The target is a putative enzyme related to lactoylglutathione lyase from Microbacteriaceae, and the starting binder is a nanobody. Each chain is numbered sequentially from its first residue.

Target sequence: MFSSTTAVPSFSVDDLDAAKSFYGETLGLKVELTEMGTLTLHFGGGGEGFVYPKPDHVPATFTVLNFVVDDVEAAVDDLNARGVTTKIYGDDVSGMQTDEKGIVRGDDGAGFIAWFRDPAGNVLAVLSAS
Starting nanobody sequence: QVQLQESGGGLVQSGGSLRLSCAASRNLFDALSMGWYRQAPGNQRELVASILPFDITNYVDSVKGRFTISRDIAENTVYLQMNSLNPEDTAVYYCKGDYDEGTEIVAYWGKGTQVTVSS

Backbone model:
Amino acid sequence: MFSSTTAVPSFSVDDLDAAKSFYGETLGLKVELTEMGTLTLHFGGGGEGFVYPKPDHVPATFTVLNFVVDDVEAAVDDLNARGVTTKIYGDDVSGMQTDEKGIVRGDDGAGFIAWFRDPAGNVLAVLSAS
Amino acid sequence: QVQLQESGGGLVQSGGSLRLSCAASRNLFDALSMGWYRQAPGNQRELVASILPFDITNYVDSVKGRFTISRDIAENTVYLQMNSLNPEDTAVYYCKGDYDEGTEIVAYWGKGTQVTVSS
């Protein structure tokens, strides 16, 4: 039924201006404020996401966006340089073998995934394309 | 809010195998980690194996190559396949789930299942 339909993911935040700055300036996405008072996020590859303000926002208990990258360590270094903390999970999670930057590494020692939060507390990730 | 139920323990001879199961009342995709711990009499509870997102697994050195953690999303169950068992593996085995509840990470534990390895 929907195999040829474009789908657009959406999620809420509690402070739209903070979200606009984070996704636009910090993450470097093309971000537009709509006349309806929502944000449109433009992803690489042509996809879009909608972000809407919700005064009673409760962060999801799961990752809402995964940014697939070629080099997780480089992405984490860029995030940290821009003031984003990527070590949000550690010893309080069984077997969470994150390094000091919050990177979980694969068997070959390459960075596989790291998690971070937006200003609303939503969980995001960078993960290896390979 | 999360209930974990272990099963599959029992008495087995040295060199034998057992498969432990941990049925979760909450979706396994919600967990940051599912793990197996064990506690022998007089010892502290120790992490044996864990499984993280994208099936990243970790094992304590003493069980590497003998134990395999896995999960079945459709059955909402985590498994520990234990091969080449020896008497030192005798312990109560506990399932643990670590969940991000938004404001904190919360651990849930099963009640445990006894594994006894006779020589």
């Amino acid at each position: 039924m929907f195999s040829s339909t474009t789908a657009v993911p959406s999620f809420s935040v509690d402070d739209l201006d903070a979200a606009k700055s984070f996704y636009g300036e910090t993450l470097g996405l093309k971000v537009e404020l709509t006349e309806m008072g929502t944000l449109t996020l433009h992803f690489g590859g042509g996809g879009e996401g909608f972000v809407y303000p919700k005064p009673d926002h409760v962060p999801a208990t799961f990752t809402v966006l995964n940014f697939v990258v070629d080099d997780v360590e480089a992405a984490v270094d860029d995030l940290n340089a821009r003031g984003v903390t990527t070590k949000i999970y550690g010893d309080d999670v069984s077997g969470m073998q994150t390094d000091e930057k919050g990177i979980v590494r694969g068997d070959d020692g390459a960075g596989f995934i790291a998690w971070f939060r937006d200003p609303a507390g939503n969980v995001l990730a960078v993960l290896s394309a390979s | 809010q999360v209930q974990l139920q272990e099963s599959g323990g029992g008495l087995v001879q040295s060199g034998g195998s057992l498969r432990l199961s941990c049925a979760a009342s909450r979706n396994l995709f919600d967990a940051l980690s599912m793990g197996w711990y064990r506690q022998a009499p007089g010892n502290q509870r120790e992490l044996v194996a864990s499984i993280l997102p994208f099936d990243i697994t970790n094992y304590v050195d003493s069980v590497k190559g003998r134990f395999t953690i896995s999960r079945d999303i459709a059955e909402n169950t985590v498994y520990l396949q234990m091969n080449s068992l020896n008497p030192e593996d005798t312990a109560v085995y506990y399932c643990k789930g670590d969940y991000d509840e938004g404001t904190e990470i919360v651990a849930y534990w099963g009640k445990g299942t006894q594994v006894t390895v006779s020589s």

Every structure and every binding outcome below is a computer prediction, and none has been measured.

Begin with the starting design as the incumbent and give it two mutations, F54I in CDR2 and D98N in CDR3. What does F54I + D98N do to predicted affinity for the target? It lowers it, by a wide margin, so the incumbent stays. In the incumbent, Phe54 packs against the target's Ile113 and Leu127, while Asp98 hydrogen-bonds to both the backbone and side chain of target Ser94. The variant has no reliable predicted placement. Asparagine is close to aspartate in size but lacks its charge, which may matter here, though F54I could share the blame.

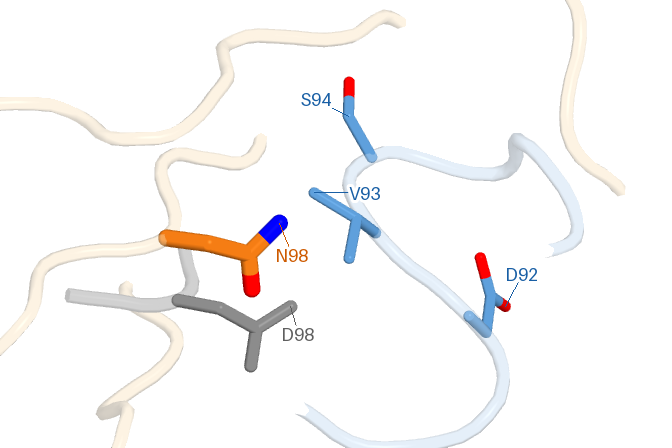
Close-up of D98N, with the old side chain in gray, the new one in orange and the target's Asp92, Val93 and Ser94 in blue. Dashes in these pictures mark polar contacts in a single prediction; the text counts only contacts that most of the models share.

Two CDR3 positions change next, D100Y and E104D. We need a binder predicted to be at least as good as the incumbent; does D100Y + E104D clear that bar? Yes, and it is predicted to surpass it, so both mutations are carried forward. Asp100 gives up a hydrogen bond to target Tyr89 and a salt bridge with target Arg117, and Tyr100 packs on target Thr61 instead. Residue 104 has no steady contact either way. Perhaps the aromatic surface repays the lost polar contacts, but the contacts alone don't settle it.

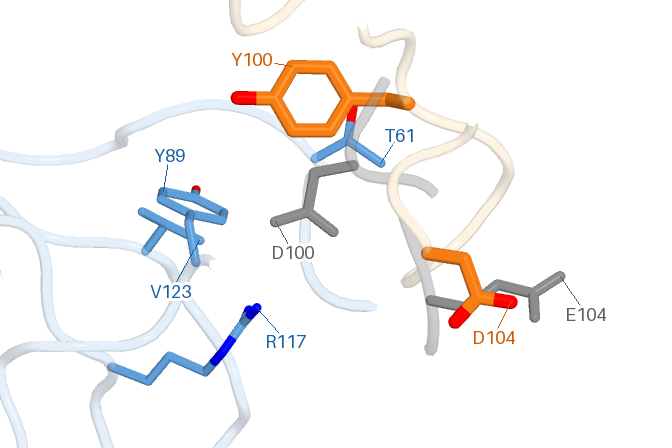
Close-up of D100Y and E104D, with the target's Thr61, Tyr89, Arg117 and Val123.

Now enlarge that ring: Y100W, joined by G102N, also in CDR3. Is Y100W + G102N predicted to be a stronger binder than the incumbent? No, a weaker one, and the incumbent stands. Trp100 still packs on target Thr61 and adds Tyr89 and Val123, while residue 102 only brushes Thr61 before and after. More contact comes with a worse prediction, and the contact list doesn't say why.

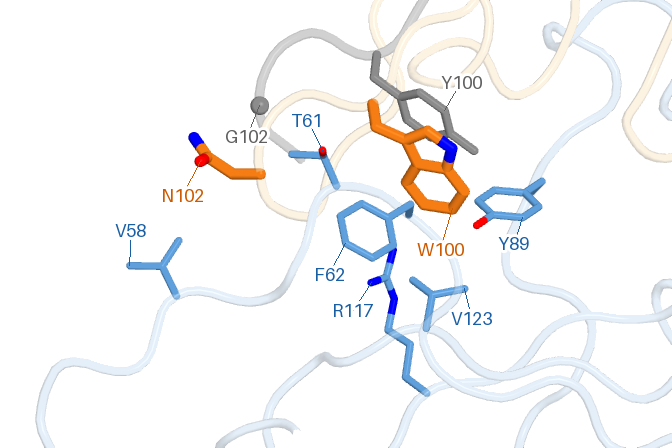
Close-up of Y100W and G102N, with the target's Val58, Thr61, Phe62, Tyr89, Arg117 and Val123.

The next variant pairs L32M in CDR1 with I105W in CDR3. If L32M + I105W were adopted, would it be worth keeping for binding? No; predicted binding declines sharply, and neither mutation is kept. Leu32 packs on target Tyr89, Val93 and Met96, and Ile105 shares the first two. With both replaced, the model finds no dependable pose. Tryptophan is much bulkier than isoleucine and may not fit, but the pair was not separated.

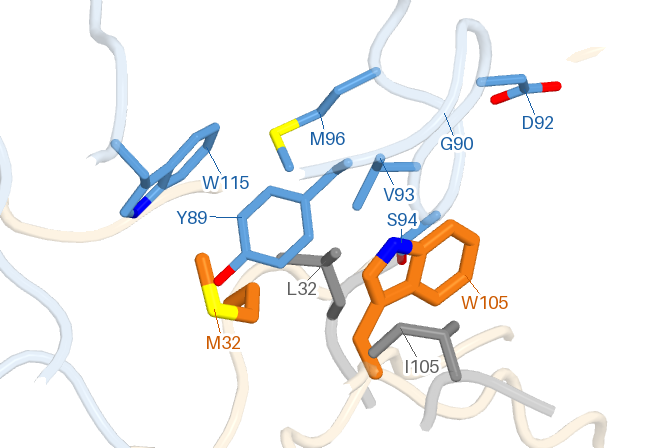
Close-up of L32M and I105W, with the target's Tyr89, Gly90, Asp92, Val93, Ser94, Met96 and Trp115.

Return to CDR3 with D98Y and G102I. What does D98Y + G102I do to predicted affinity for the target? It lowers it a great deal, and the incumbent is unchanged. Asp98 was packing on target Val93 and hydrogen-bonding to Ser94; the variant's placement is too uncertain to read any replacement contacts. Tyrosine is larger than aspartate and uncharged, a plausible reason for trouble, although G102I changes a neighboring stretch too.

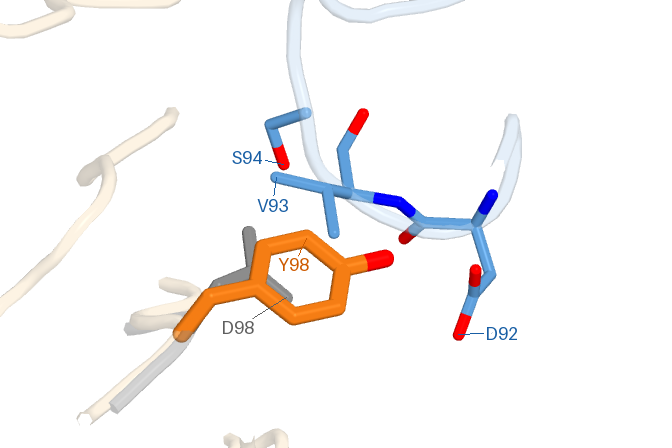
Close-up of D98Y laid onto the earlier design's pose, with the target's Asp92, Val93 and Ser94.

CDR3 also supplies K96I and G102Y. Does K96I + G102Y hold up as at least the incumbent's equal in predicted binding? No, it falls far short and is set aside. The side chain of Lys96 hydrogen-bonds to the backbone of target Asp92, whereas Gly102 only grazes Thr61. The variant yields no trustworthy pose. Isoleucine's side chain cannot form a hydrogen bond, so losing that link may contribute, alongside whatever G102Y does.

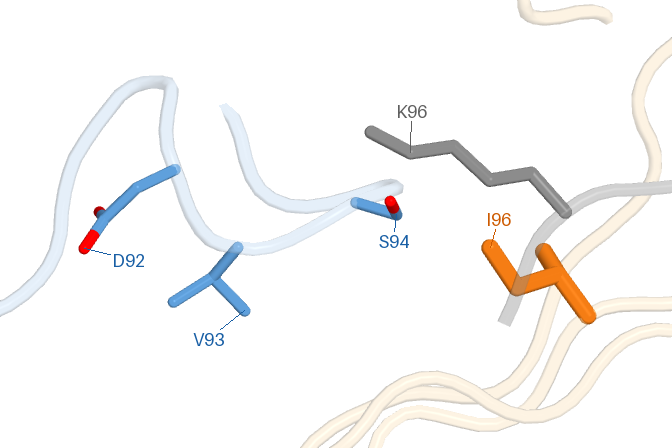
Close-up of K96I, with the target's Asp92, Val93 and Ser94.

Consider two residues without steady target contacts: F29S in CDR1 and E101D in CDR3. Is F29S + E101D predicted to bind more strongly? No, it is a much weaker binder in the prediction, and the incumbent remains. No confident arrangement survives. Since neither original side chain holds the target steadily, the contacts don't explain the drop; an effect on the loops' own shape is possible but unproven.

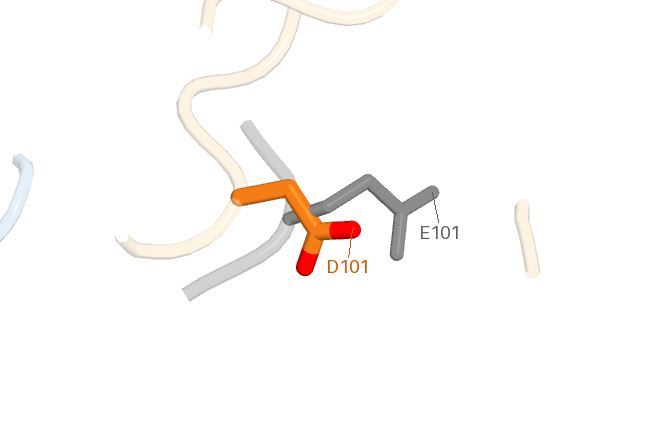
Close-up of E101D, where no target residue is close enough to be drawn.

Next come S33V in CDR1 and P53I in CDR2. If S33V + P53I were adopted, would binding benefit? No, predicted binding declines heavily, and the variant is dropped. Ser33 packs on target Ser94 and hydrogen-bonds to its backbone, while Pro53 packs on target Trp115. After the swap, the binder's position can't be predicted with confidence. Valine is similar in size to serine but has no side-chain hydroxyl, so the lost hydrogen bond is a reasonable suspect.

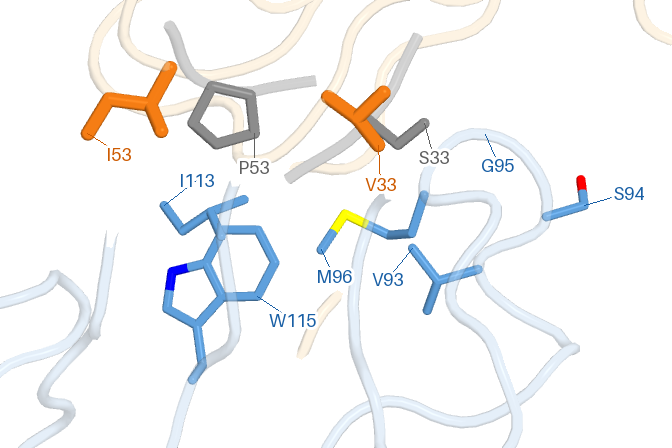
Close-up of S33V and P53I, with the target's Val93, Ser94, Gly95, Met96, Ile113 and Trp115.

Take T57R in CDR2 together with G102P in CDR3. What does T57R + G102P do to predicted affinity? It raises it by a large step, and both mutations join the incumbent. Thr57 had only a faint touch on target Asp107. Arg57 forms a backbone-to-backbone hydrogen bond there, and its side chain packs on and makes a salt bridge with Asp108. Pro102 lightly touches Pro59 and Thr61. Positive charge facing an acidic patch probably helps, though proline's share is unknown.

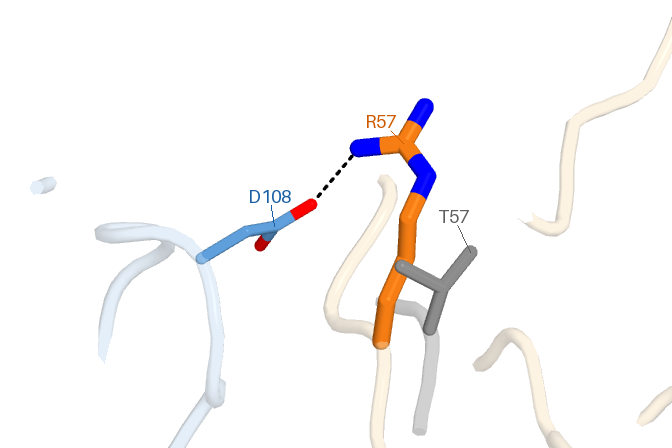
Close-up of T57R, with the target's Asp108.

F29S returns, this time with N58T in CDR2. Does F29S + N58T at least equal the incumbent in predicted binding? Yes, and it is predicted to surpass it, so both mutations are carried forward. Asn58 had been hydrogen-bonding to target Asp107 and to the backbone of Arg105; Thr58 makes only light contact with Gly95, Val104, Arg105 and Asp107. Residue 29 has no steady contact in either version. The contacts don't account for this gain.

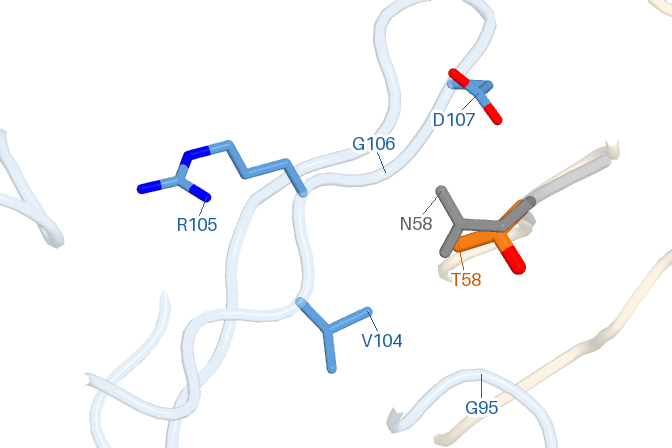
Close-up of N58T, with the target's Gly95, Val104, Arg105, Gly106 and Asp107.

Now test R57T in CDR2 with Y100H in CDR3. Is R57T + Y100H the stronger binder by prediction? No, it is weaker, and the incumbent holds. Thr57 keeps the backbone hydrogen bond to target Asp107. His100 still packs on Thr61 and Phe62, even adding a hydrogen bond to Thr61. Elsewhere, Leu52 loses target Trp115 and Glu101 loses its backbone hydrogen bond to Thr61. Losing arginine's positive charge near acidic residues may hurt, but Y100H is equally untested alone.

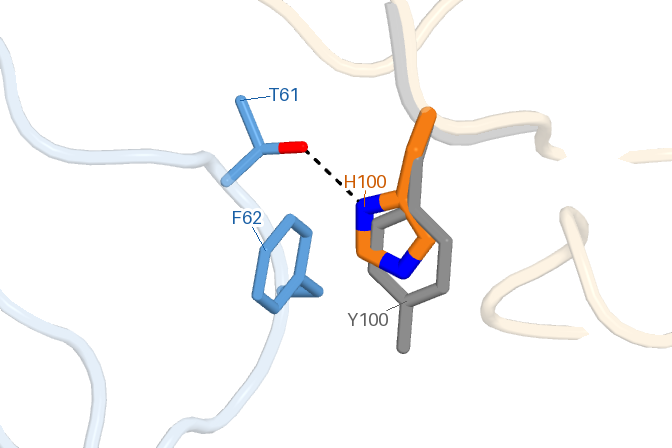
Close-up of Y100H, with the target's Thr61 and Phe62.

The following variant joins S50H in CDR2 to D98Y in CDR3. Would S50H + D98Y be worth keeping for binding? No, predicted binding falls steeply, and neither is kept. This time the pose is readable. Tyr98 packs on target Val93, Ser94 and Gly95 and hydrogen-bonds to Gly95's backbone, but Asp98's bonds to Ser94 are gone, as are Ser33's contacts there. His50 only skims Gly95 and Met96. Two larger side chains may be displacing the Ser94 contacts.

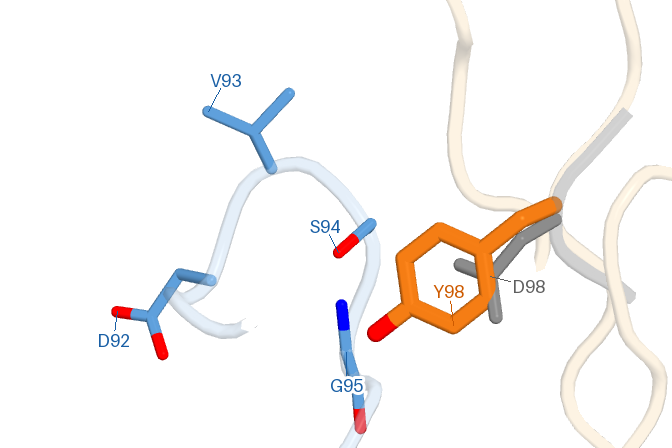
Close-up of D98Y, with the target's Asp92, Val93, Ser94 and Gly95.

Here T58I in CDR2 meets P102G in CDR3. What does T58I + P102G do to predicted affinity for the target? It lowers it greatly, leaving the incumbent in place. Ile58 packs on target Gly95 and Val104, more firmly than threonine did, and Gly102 gains a backbone hydrogen bond to Thr61. Yet Leu52 loses Trp115 and Glu101 loses its backbone bond to Thr61. Glycine is more flexible than proline, which may loosen this loop.

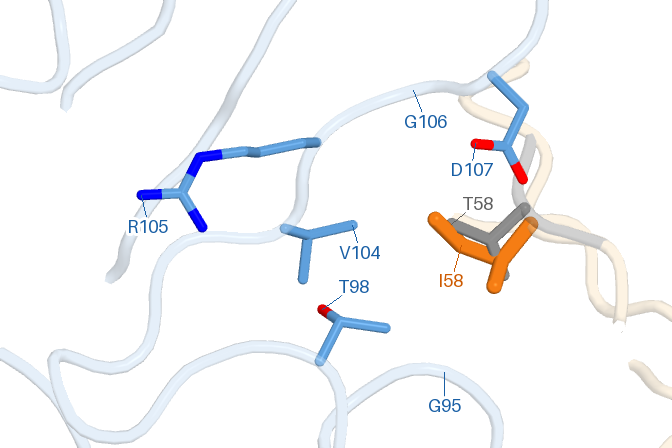
Close-up of T58I, with the target's Gly95, Thr98, Val104, Arg105, Gly106 and Asp107.

Try Y59P in CDR2 with D98E in CDR3. Is Y59P + D98E predicted to be at least as good as the incumbent? No, it falls far below and is discarded. Tyr59 packs on target Asp107 and holds it with a backbone hydrogen bond, while Asp98 grips Ser94. Neither set of contacts can be traced in the variant, whose pose is unreliable. Glutamate keeps the charge but is longer, so charge alone may not suffice at 98; Y59P may also be responsible.

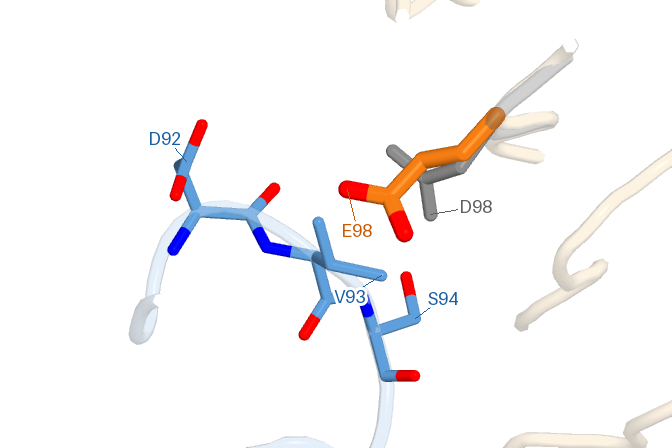
Close-up of D98E laid onto the earlier design's pose, with the target's Asp92, Val93 and Ser94.

CDR1 takes both mutations now, S33P and G35S. Is S33P + G35S a stronger binder in the prediction? No, a weaker one, and the incumbent stays. Pro33 packs on target Val93 and Met96 but loses serine's hydrogen bond to the Ser94 backbone. Ser35 lightly meets Gly95 where Gly35 met Ser94. Proline's side chain cannot replace that hydrogen bond, which may explain part of the loss.

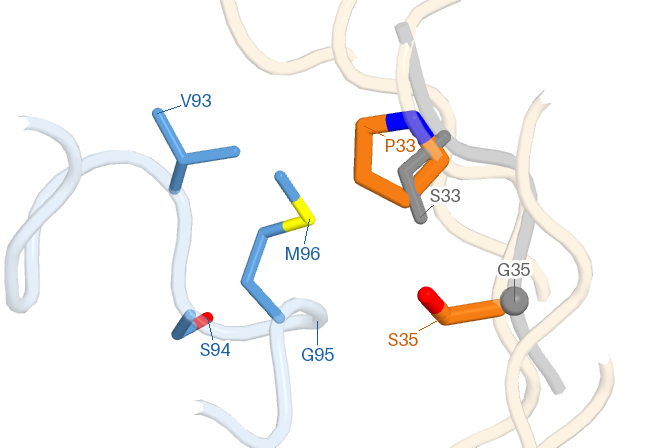
Close-up of S33P and G35S, with the target's Val93, Ser94, Gly95 and Met96.

G35Y in CDR1 is now combined with T58R in CDR2. If G35Y + T58R were adopted, would binding improve? No, predicted binding declines markedly, and the mutations are not retained. Tyr35 packs on target Gly95 and Met96, and Arg58 hydrogen-bonds to the backbone of Gln97. Meanwhile Ser33 loses both its contacts with Ser94, and Leu32 loses Val93. A large ring in place of glycine may crowd the center of the interface.

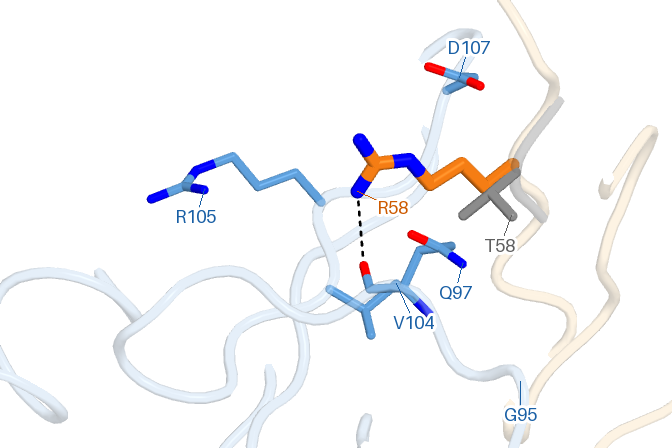
Close-up of T58R, with the target's Gly95, Gln97, Val104, Arg105 and Asp107.

Next, L32Y in CDR1 accompanies D104H in CDR3. What does L32Y + D104H do to predicted affinity? It lowers it substantially, and the incumbent is kept. Tyr32 still packs on target Tyr89, Val93 and Trp115 and adds Ser94, but drops Met96. Tyr37 loses its hydrogen bond and packing at Ser94, and Ser33 loses its packing there. Residue 104 barely meets Thr61 in both versions. Tyrosine's extra size may cause the shift.

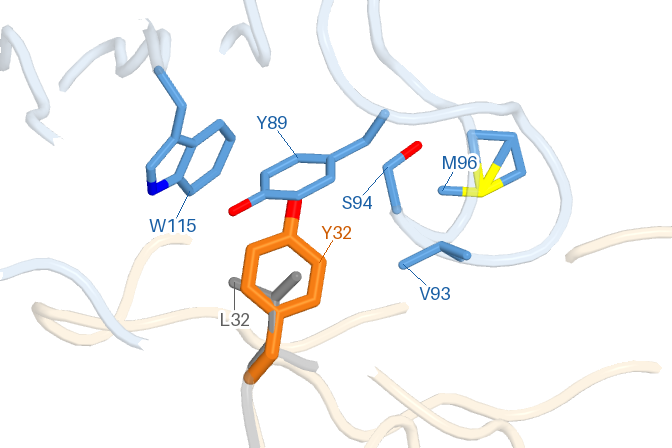
Close-up of L32Y, with the target's Tyr89, Val93, Ser94, Met96 and Trp115.

Finally, place T58S in CDR2 beside Y100D in CDR3. Does T58S + Y100D match the incumbent's predicted binding or better it? No, it falls short, so the incumbent stands. Asp100 hydrogen-bonds to target Thr61 and packs on it but loses Phe62, while Ser58 makes only light contacts, much as threonine did. Losing the aromatic ring beside Phe62 is a plausible cause, with T58S not ruled out.

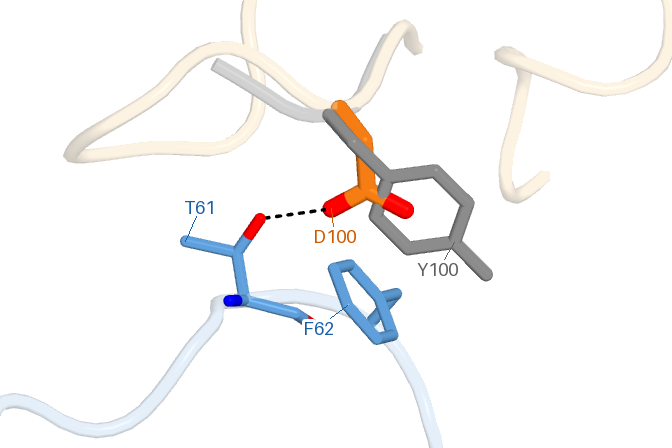
Close-up of Y100D, with the target's Thr61 and Phe62.

The overall best is therefore the starting nanobody with F29S, T57R, N58T, D100Y, G102P and E104D, predicted to bind far better than the start.

Final nanobody sequence: QVQLQESGGGLVQSGGSLRLSCAASRNLSDALSMGWYRQAPGNQRELVASILPFDIRTYVDSVKGRFTISRDIAENTVYLQMNSLNPEDTAVYYCKGDYYEPTDIVAYWGKGTQVTVSS

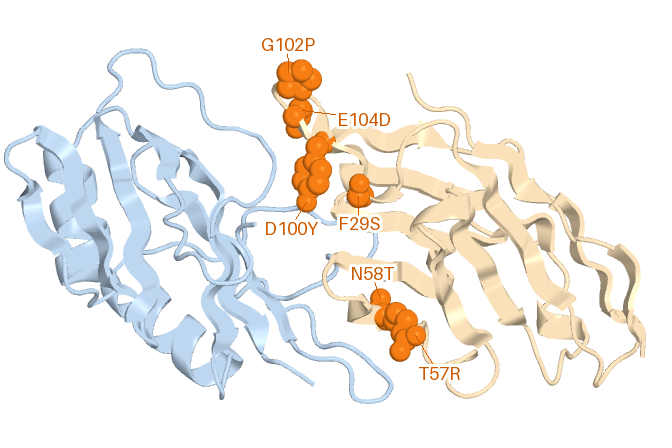
The whole final complex, with the target in pale blue, the binder in pale orange and the side chains that differ from the start as orange spheres.

What does this target want from a binder? The predictions favor a compact, polar center around target Ser94. Asp98 is the clearest case: asparagine, glutamate and tyrosine all accompany large losses, though always with a second mutation. Ser33 and Gly35 also look best left small. Four losing variants with readable poses weaken contacts at Ser94 while Leu47 moves onto target Gln97, a warning that new contacts can come at the center's expense.

Around that center, the predictions favor keeping the greasy side chains: Leu32 against Tyr89, Val93, Met96 and Trp115, and Phe54 against Asn66, Ile113 and Leu127. Position 100 favors tyrosine, packed on Thr61 and Phe62, over aspartate, histidine or tryptophan. Lys96, bonded to the Asp92 backbone, is best kept polar.

At the acidic edge, arginine at 57 is favored, although its salt bridge to Asp108 is absent from the final predicted pose, which retains the backbone bond to Asp107. Threonine at 58 and proline at 102 appear only in the better-ranked combinations, for reasons the contacts leave open. Above all, avoid judging a mutation by its contact list alone: Trp100 gained partners and still ranked lower.